Side-chain swaps in a minibinder against holo-[acyl-carrier-protein] synthase

The target was holo-[acyl-carrier-protein] synthase from Cyanobacteriota.

Target sequence: MIIDIQRQIYQSLSKSQAQNLGVVGQGIYLVEIDKFQMLRNILGESFEQRCFTEGERGHSFSGTRRLQFFAGRWAAKEAVVKAMERSRIPENSWLEIEIPKKATGEPSVLLTGEVKTIAQQLGIKRWLLSISHTSSYAVASAIALSS

Starting binder sequence: DSKIDKLFKATIELLKQDPESWGFSDYVILKLLIEEYFERLEKSSDKDSLDEIKKIYKYIEKMIKKVNDYRFKDVKKYLKRLKKLIKKYEKKFS

The two are predicted to dock like this:
């Protein structure tokens, strides 16, 4: 069901366009917002600092919008990892994956540290990223491109 | 329910899942939950509980290493040992 979002993105690019763009990988991930909220409550006030960069925390909202925002960023980070072959990604590199907001308002991917080096070794030059949510779920899709 | 009870329930629920179904963020979550246990250990003065809890963290540390290698049969073995140890000591955190 959520796989249909990834499929629609890939199909809109056509197989020939995807090969011409050099698709390195793709990932999709879904976050249950109630479970995300429970985790945030259990781990307390430092959870956001441990899991999100200063840039990600600086643009957050309050209440339900804040929860949805961070659940979306969480889903996006996982989608990025899936697109990169997660066996290469060190466990301590979660904060090296940042999902900042572009000036135009949409989310983007910024990689630092070891994750940036791995992305360069994979030939990744840019990302296509989409984030959406309902009251119950946040979902993200990431496509890694060599061009 | 106290924070430690909720922490324990969340850890057990994560460990009940088939490790083949884990995403990368599930390992991030497990690391965060483990760090929260360690923070509580630093506040504890119960010597007998501390020694056994250190054994639990040793097995958790091995489990994280095995998951990073994606050797699923070893991950299942350590998850079963971890669940047994946590259930043995669940009340020691409250």
């Amino acid at each position: 069901m959520i796989i249909d979002i990834q499929r629609q993105i890939y199909q809109s690019l056509s197989k020939s366009q995807a090969q011409n763009l050099g698709v390195v990988g793709q990932g999709i991930y879904l976050v249950e917002i109630d479970k995300f909220q429970m985790l945030r409550n259990i781990l307390g006030e430092s959870f956001e600092q441990r899991c999100f960069t200063e840039g990600e925390r600086g643009h957050s909202f309050s209440g339900t919008r804040r929860l949805q925002f961070f659940a979306g960023r969480w889903a996006a980070k996982e989608a990025v990892v899936k697109a990169m072959e997660r066996s290469r990604i060190p466990e301590n590199s979660w904060l090296e994956i940042e999902i900042p907001k572009k000036a135009t308002g949409e989310p983007s991917v910024l990689l630092t540290g070891e994750v940036k080096t791995i992305a360069q070794q994979l030939g990744i030059k840019r990302w296509l990223l989409s984030i959406s949510h309902t009251s119950s779920y946040a979902v993200a899709s990431a496509i890694a491109l060599s061009s | 329910d106290s924070k430690i009870d909720k922490l324990f329930k969340a850890t057990i629920e994560l460990l009940k899942q088939d490790p083949e179904s884990w995403g990368f963020s599930d390992y991030v979550i497990l690391k965060l939950l483990i760090e929260e246990y360690f923070e509580r250990l630093e506040k504890s003065s119960d010597k007998d509980s501390l020694d056994e809890i250190k054994k639990i963290y040793k097995y958790i540390e091995k489990m994280i290493k095995k998951v990073n290698d994606y050797r699923f049969k070893d991950v299942k073995k350590y998850l079963k040992r971890l669940k047994k140890l946590i259930k043995k000591y669940e009340k020691k955190f409250s």

Every structure and every verdict on binding below was predicted by computation, and none was measured.

1. As far as predicted binding to the target went, Y70R was neutral. Y70 lay in a binder loop and had no lasting contact with the target, and the arginine found none either. Elsewhere, the binder's E61 came near the like-charged E91 of the target, at no evident cost. With neither side chain engaged, there was presumably little to gain or lose, and the starting design remained the baseline.

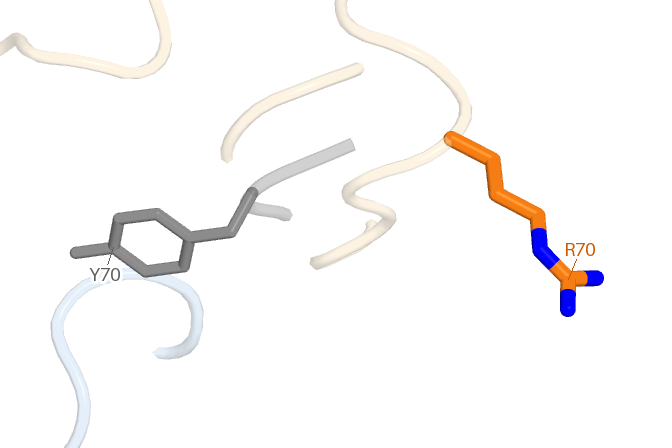
Y70R, with the old binder laid onto the new pose and no target residue near enough to draw; close-ups show the old side chain in gray, the new one in orange and target residues in blue. Here and below, any dashes link polar atoms that lie close in one sampled model; a bond that most other predictions lack is treated as absent in the text.

2. The computed reading of L32H was a probable large loss in affinity. L32, in the binder's second helix, had rested against the target's L43, F47 and R50. With histidine there, the binder could no longer be placed on the target with confidence, so no new contacts could be assigned. A rigid, polar ring was likely a poor substitute for an aliphatic side chain on this mostly hydrophobic patch. Leucine was retained.

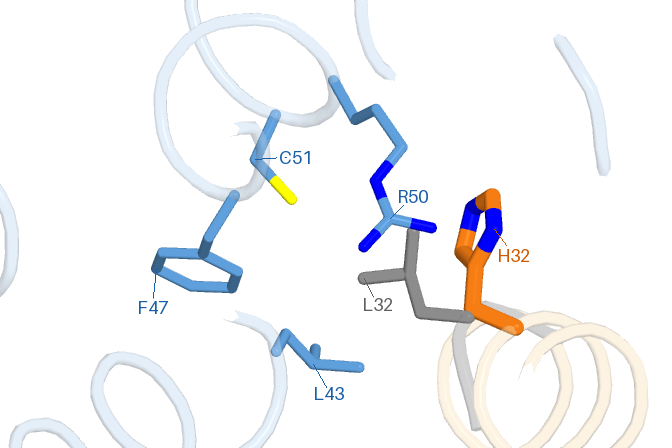
L32H, laid onto the earlier design's pose, with target residues L43, F47, R50 and C51.

3. The K6M mutant was set against the baseline, and its predicted binding was superior. In the binder's first helix, K6 had leaned on the target's I42, and methionine did the same. Methionine offers a similarly long, flexible chain without the charge, which plausibly made it a better neighbour for isoleucine. Hydrogen bonds also appeared from the binder's K3 to the backbone of the target's I42, and from the binder's Y70 to the backbone of the target's I89. This mutant became the baseline.

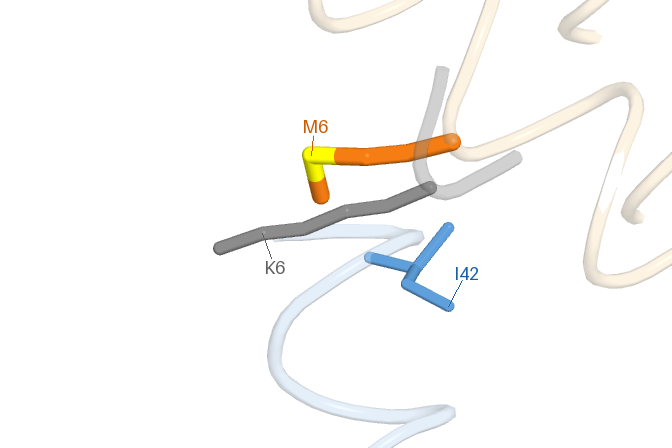
K6M beside the target's I42.

4. For modelled binding, K3P was detrimental. Near the start of the first helix, K3 had touched the target's I42 and hydrogen-bonded to its backbone, whereas proline did not engage the target. The binder's L33 also lost touch with the target's L43, and the binder's Y70 lost its bond to the target's I89. Proline has neither the reach of lysine nor a hydrogen to donate, which may explain the loss. The swap was dropped.

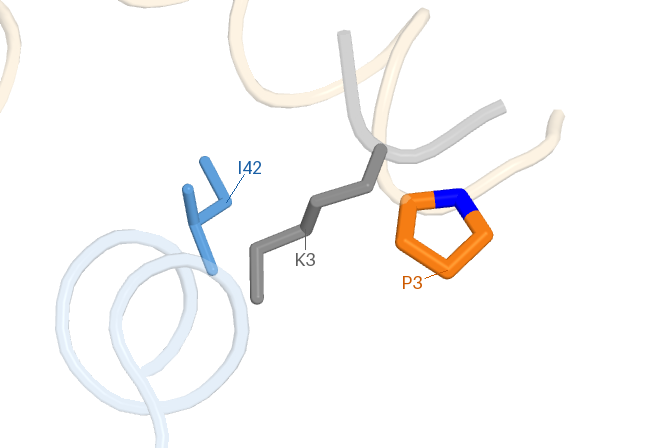
K3P beside the target's I42.

5. Taken together, W22M, G23T and S25A were predicted to bring a probable gain in affinity. Binder position 22, in the loop before the second helix, had no settled contact as either tryptophan or methionine. Next to it, G23 had only grazed the target's E78, while threonine lay against both E78 and the target's Y29. In the second helix, alanine gave up the hydrogen bonds that the serine side chain had made to the target's W74 and E78. It stayed against the target's W74 and W94, came to rest on E78, and kept its backbone hydrogen bond to that glutamate. The binder's V28 and I29 also gained contact with the target's W74 and F47, respectively.

A closer fit may have outweighed the lost hydrogen bonds, which repay little if polar groups must shed water to form them. No single swap could be credited, however, and all three entered the baseline.

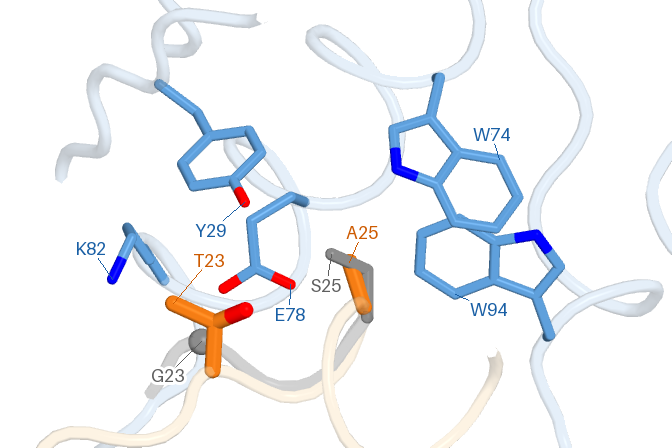
S25A and G23T among target residues Y29, W74, E78, K82 and W94.

6. Compared with the baseline, the L32V mutant was indistinguishable in predicted binding. The shorter valine still met the target's L43 and R50 but no longer reached F47. The binder's E36 gained contact with the target's L43 and a hydrogen bond to its S46, while the binder's F24 traded the target's P90 for R86. A smaller aliphatic side chain apparently served well enough here, perhaps helped by these adjustments. The baseline kept leucine.

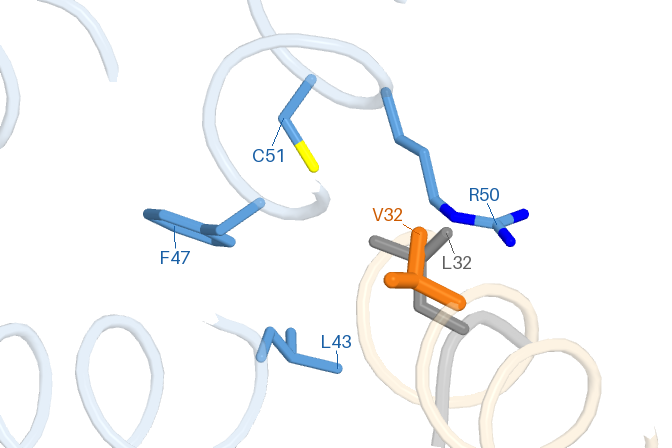
L32V with target residues L43, F47, R50 and C51.

7. In terms of computed binding, L32F was strongly detrimental. Like leucine, phenylalanine lay against the target's L43 and R50, but it touched C51 in place of F47. The binder's V28 parted from the target's W74, and the binder's L33 from the target's L43, as though the ring had wedged the second helix away. Together with the histidine and valine mutants, this suggested a site that accepted compact aliphatic groups and accommodated rings poorly, even hydrophobic ones. The swap was discarded.

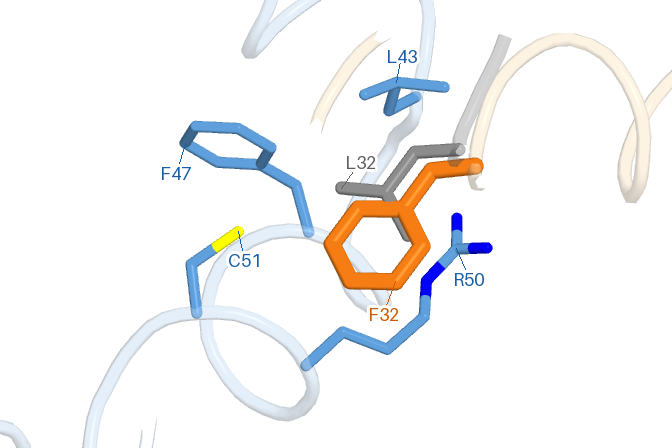
L32F with target residues L43, F47, R50 and C51.

8. The prediction for K31P was that it probably made no real difference. K31, in the second helix, had hydrogen-bonded to the target's N92, and proline made no lasting contact. The binder also lost the contacts of its A25 with the target's E78 and its V28 with the target's W74, along with the salt bridge from its E36 to the target's R50. In exchange, its K3 and L33 settled against the target's I42, and its F72 against the target's E91. Gains and losses may have cancelled, although the contacts did not explain why a helix-disrupting residue cost so little. Lysine stayed.

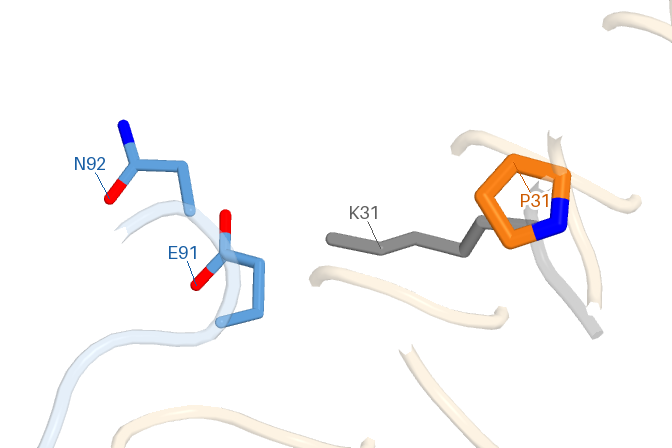
K31P near the target's E91 and N92.

9. When the D74E mutant was weighed against the baseline, its modelled binding was about equal. D74, in the binder's fourth helix, had sat against the target's E91 despite their shared negative charge, and glutamate preserved that awkward pairing. The backbones of binder residues 72 and 74 gained hydrogen bonds to E91, and the binder's F24 again exchanged the target's P90 for R86. Lengthening the acid left the like charges together, which may be why little changed. The swap was not kept.

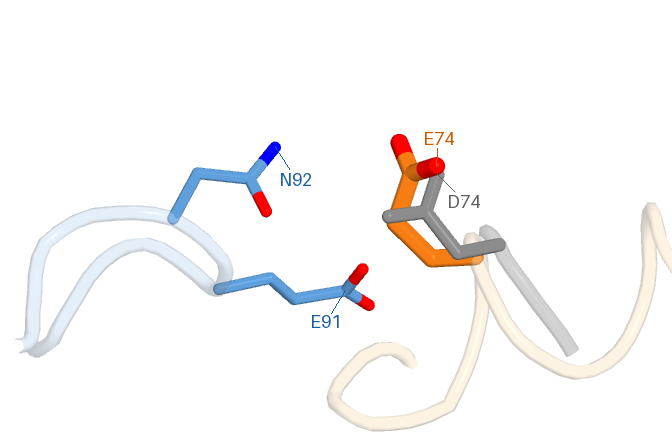
D74E near the target's E91 and N92.

10. Where predicted binding was concerned, V28A was severely detrimental. From the second helix, V28 had fitted against the target's W74 and W94, and the alanine mutant yielded no reliable bound arrangement. The branched side chain of valine probably filled space beside the two indole rings that a lone methyl group could not. Valine was retained.

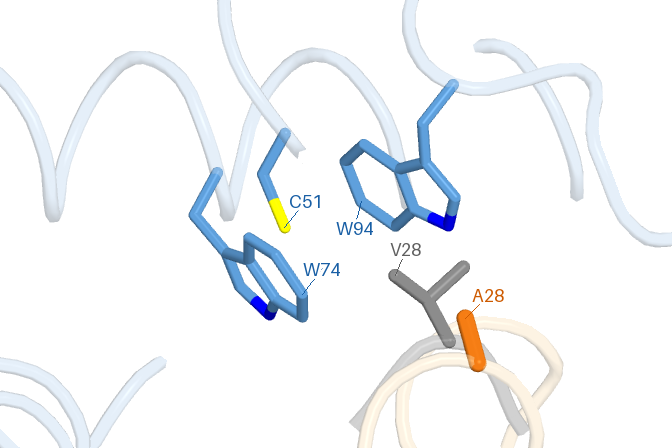
V28A, laid onto the earlier design's pose, with target residues C51, W74 and W94.

11. The computed verdict on Y70E was a probable loss in affinity. By this stage the binder's Y70 lay along the target's R88 and hydrogen-bonded to the backbone of R88 and I89. Glutamate kept none of this and only brushed the target's E91, another acid. The loss of a ring and a hydrogen-bond donor, together with added negative charge, could account for the result. The neutral Y70R swap had been made before this tyrosine was engaged, so the two findings were compatible. The baseline was unchanged.

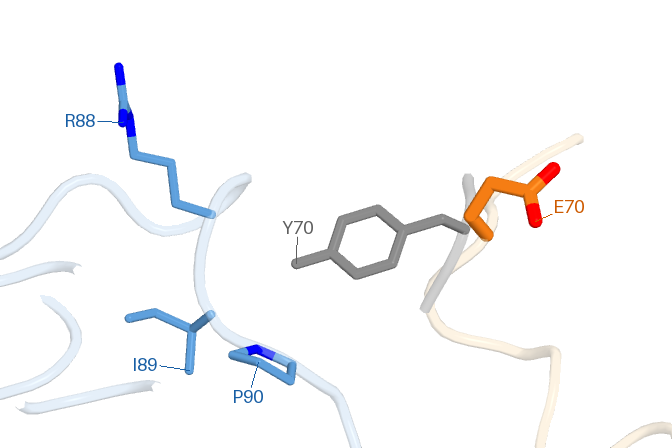
Y70E near target residues R88, I89 and P90.

12. The I29A mutant was compared with the baseline, and its expected binding was superior. In the second helix, the binder's I29 had touched the target's L39, F47 and W74, whereas alanine touched only L39. The binder's L33 now reached L39 as well, and its F24 moved from the target's P90 to R86. Isoleucine may have been somewhat crowded, so that a small residue with a strong preference for helices let the surfaces settle together. Trimming thus had opposite predicted effects at adjacent binder positions 28 and 29. This mutant became the baseline.

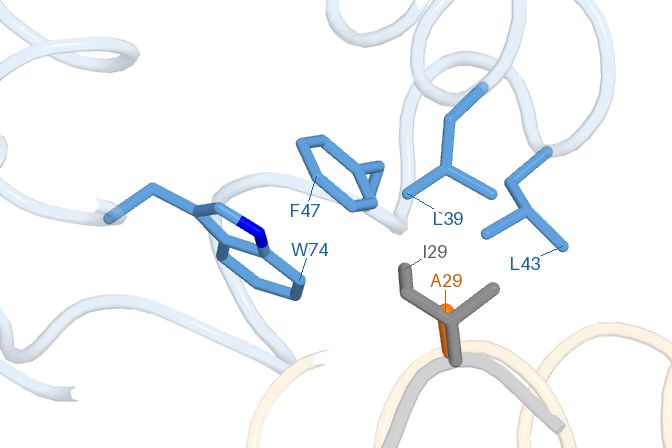
I29A with target residues L39, L43, F47 and W74.

13. As for modelled binding to the target, F24D was highly detrimental. Near the start of the second helix, the ring of F24 had nestled among the target's V81, R86, I89, E91, S93 and W94, while its backbone hydrogen-bonded to the target's E78. With aspartate, the prediction gave no trustworthy placement of the binder. A short, charged side chain would leave this pocket largely empty and bring a carboxylate near the target's acids, a likely double penalty. Phenylalanine stayed.

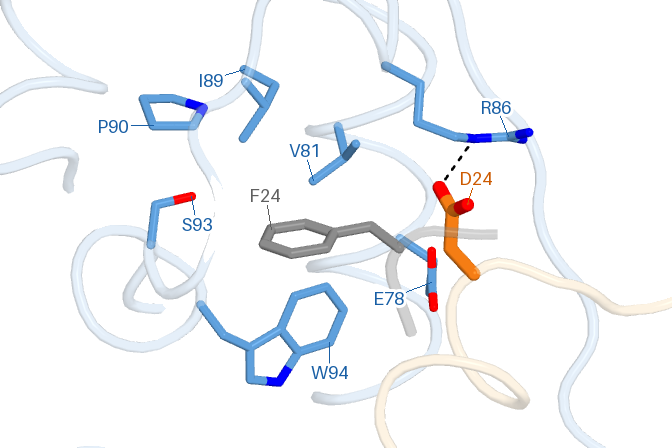
F24D, laid onto the earlier design's pose, with target residues E78, V81, R86, I89, P90, S93 and W94.

14. The combination of K3L, F24Q and Y70R was computed to cause a probable large loss in affinity. Leucine at binder position 3 lost the hydrogen bond to the backbone of the target's I42. Glutamine at position 24 kept the backbone bond to the target's E78 and the contacts with V81 and W94, but left the rest of the pocket. Arginine at position 70 merely skimmed the target's E91, where tyrosine had by then been bonded to the backbone of the target's S87. The binder shifted on the target, and its K31 and D74 let go of E91. Every swap removed an interaction, so the blame could not be apportioned, and none was carried forward.

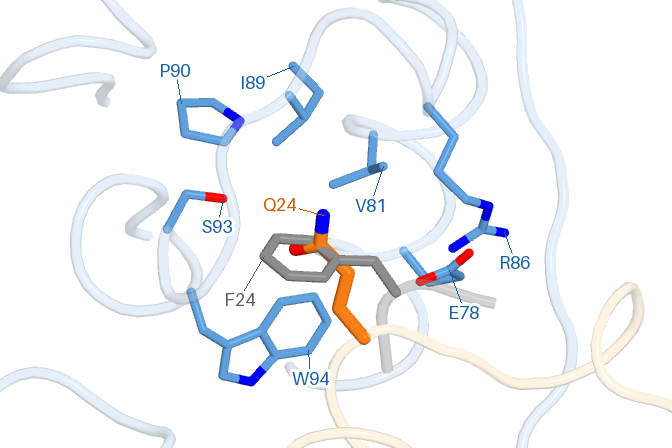
F24Q with target residues E78, V81, R86, I89, P90, S93 and W94.

15. Set beside the baseline, the N68R mutant showed much the same predicted binding. Neither asparagine nor arginine at this binder loop position held any contact with the target. The binder's M6 slipped off the target's I42 without a discernible penalty. The new charge presumably had no partner within reach, and the swap was not adopted.

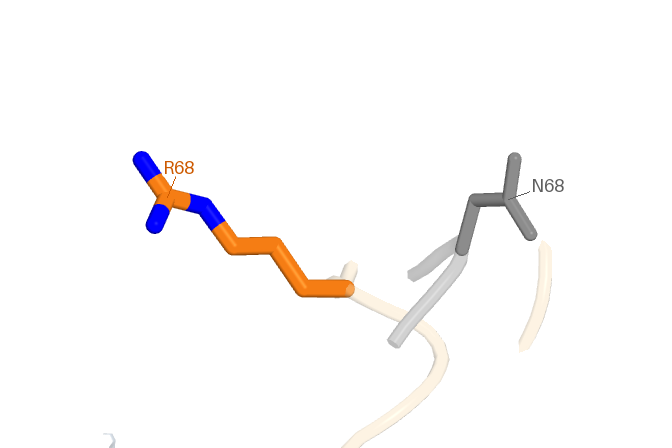
N68R, with no target residue near enough to draw.

16. With respect to computed binding, K16E was strongly detrimental. Neither side chain at this position in the first helix made a persistent contact with the target. The binder's E13 gained a salt bridge to the target's K35, but the binder's Y27, K31 and K73 all lost hydrogen bonds to the target's E91. The charge reversal may have acted at a distance or through the binder's own fold, but the local contacts did not explain it. Lysine was retained.

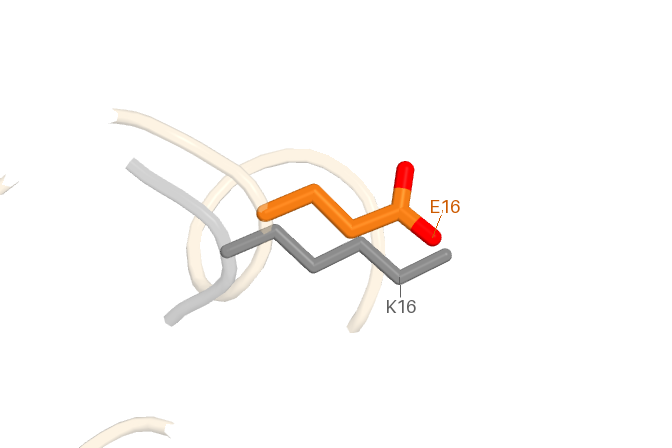
K16E, with no target residue near enough to draw.

17. The prediction for I4T, F24Q and K66N together was a probable steep fall in affinity. Binder positions 4 and 66, in the first and third helices, stood clear of the target before and after. Glutamine at position 24 again kept the target's E78, V81 and W94, and this time it hydrogen-bonded to the backbone of the target's P90 and E91, but it lacked the broad contact of the ring. The binder's A25 gained contact with the target's Y29, while its K31, K73 and D74 lost their bonds to E91. F24Q was the likeliest cause, since every mutant lacking that phenylalanine had fared badly, but it was never tested alone. All three swaps were dropped.

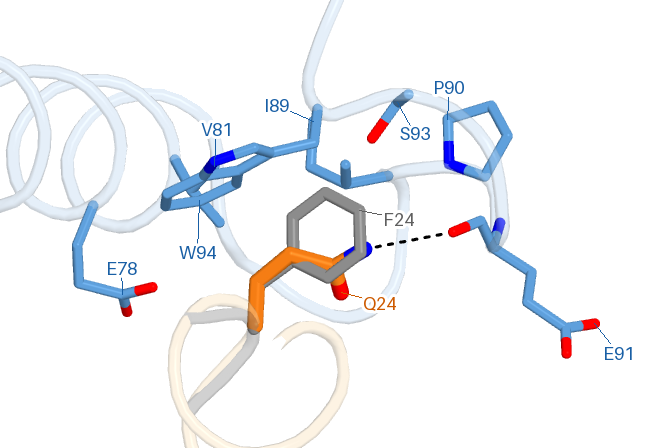
F24Q with target residues E78, V81, I89, P90, E91, S93 and W94.

18. The A29P mutant was set against the baseline, and its predicted binding was inferior. Proline kept the contact of the binder's A29 with the target's L39 and added one with the target's W74. The binder's T23 and A25 made new interactions with the target's Y29, and its F24 regained the target's P90. However, the binder's M6, A25 and L33 parted from the target's I42, W94 and L39, respectively. Proline lacks the amide hydrogen that a helix needs and may have distorted this closely fitted stretch. As with isoleucine, touching more of the target from this position did not mean better predicted binding, and alanine stayed.

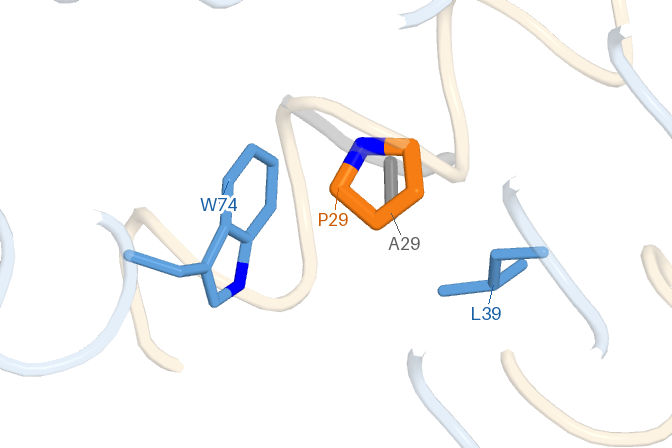
A29P with the target's L39 and W74.

The best design was the baseline established by mutant 12, carrying K6M, W22M, G23T, S25A and I29A. Its predicted binding was far better than that of the starting design, and its interface was modelled with confidence.

Final binder sequence: DSKIDMLFKATIELLKQDPESMTFADYVALKLLIEEYFERLEKSSDKDSLDEIKKIYKYIEKMIKKVNDYRFKDVKKYLKRLKKLIKKYEKKFS

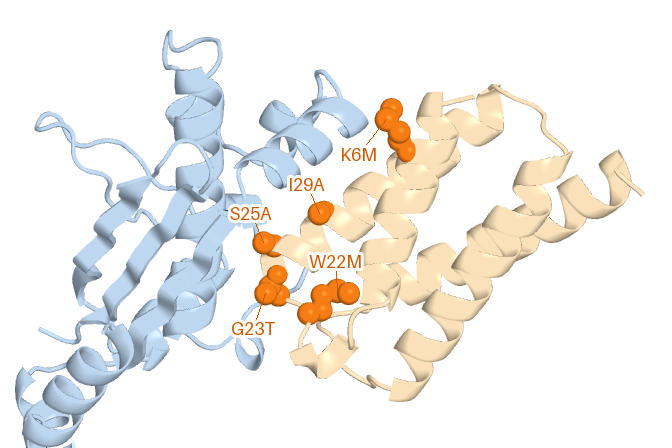
The whole final complex, with the target in pale blue, the binder in pale orange and the side chains that differ from the start as orange spheres.

The predictions favored a binder whose second helix carried the interface with hydrophobic side chains of well-matched size. They called for phenylalanine at binder position 24, in the pocket lined by the target's V81, I89 and W94; valine at 28, against the target's W94; and leucine or valine at 32, against the target's L43 and R50. Alanine was preferred at binder position 29, facing the target's L39. T23 and A25 suited the surface around the target's E78, though they were tested only jointly with W22M.

Around this core, the predictions favored methionine at binder position 6 and lysine at 3 beside the target's I42, tyrosine at 70 along the target's S87 to I89, and an intact set of hydrogen bonds to the target's E91. They weighed against polar or charged replacements for the binder's F24, trimming its V28 to alanine, rings at its position 32, proline at 3 or 29, and glutamate at 70 or 16, even though position 16 lay outside the interface.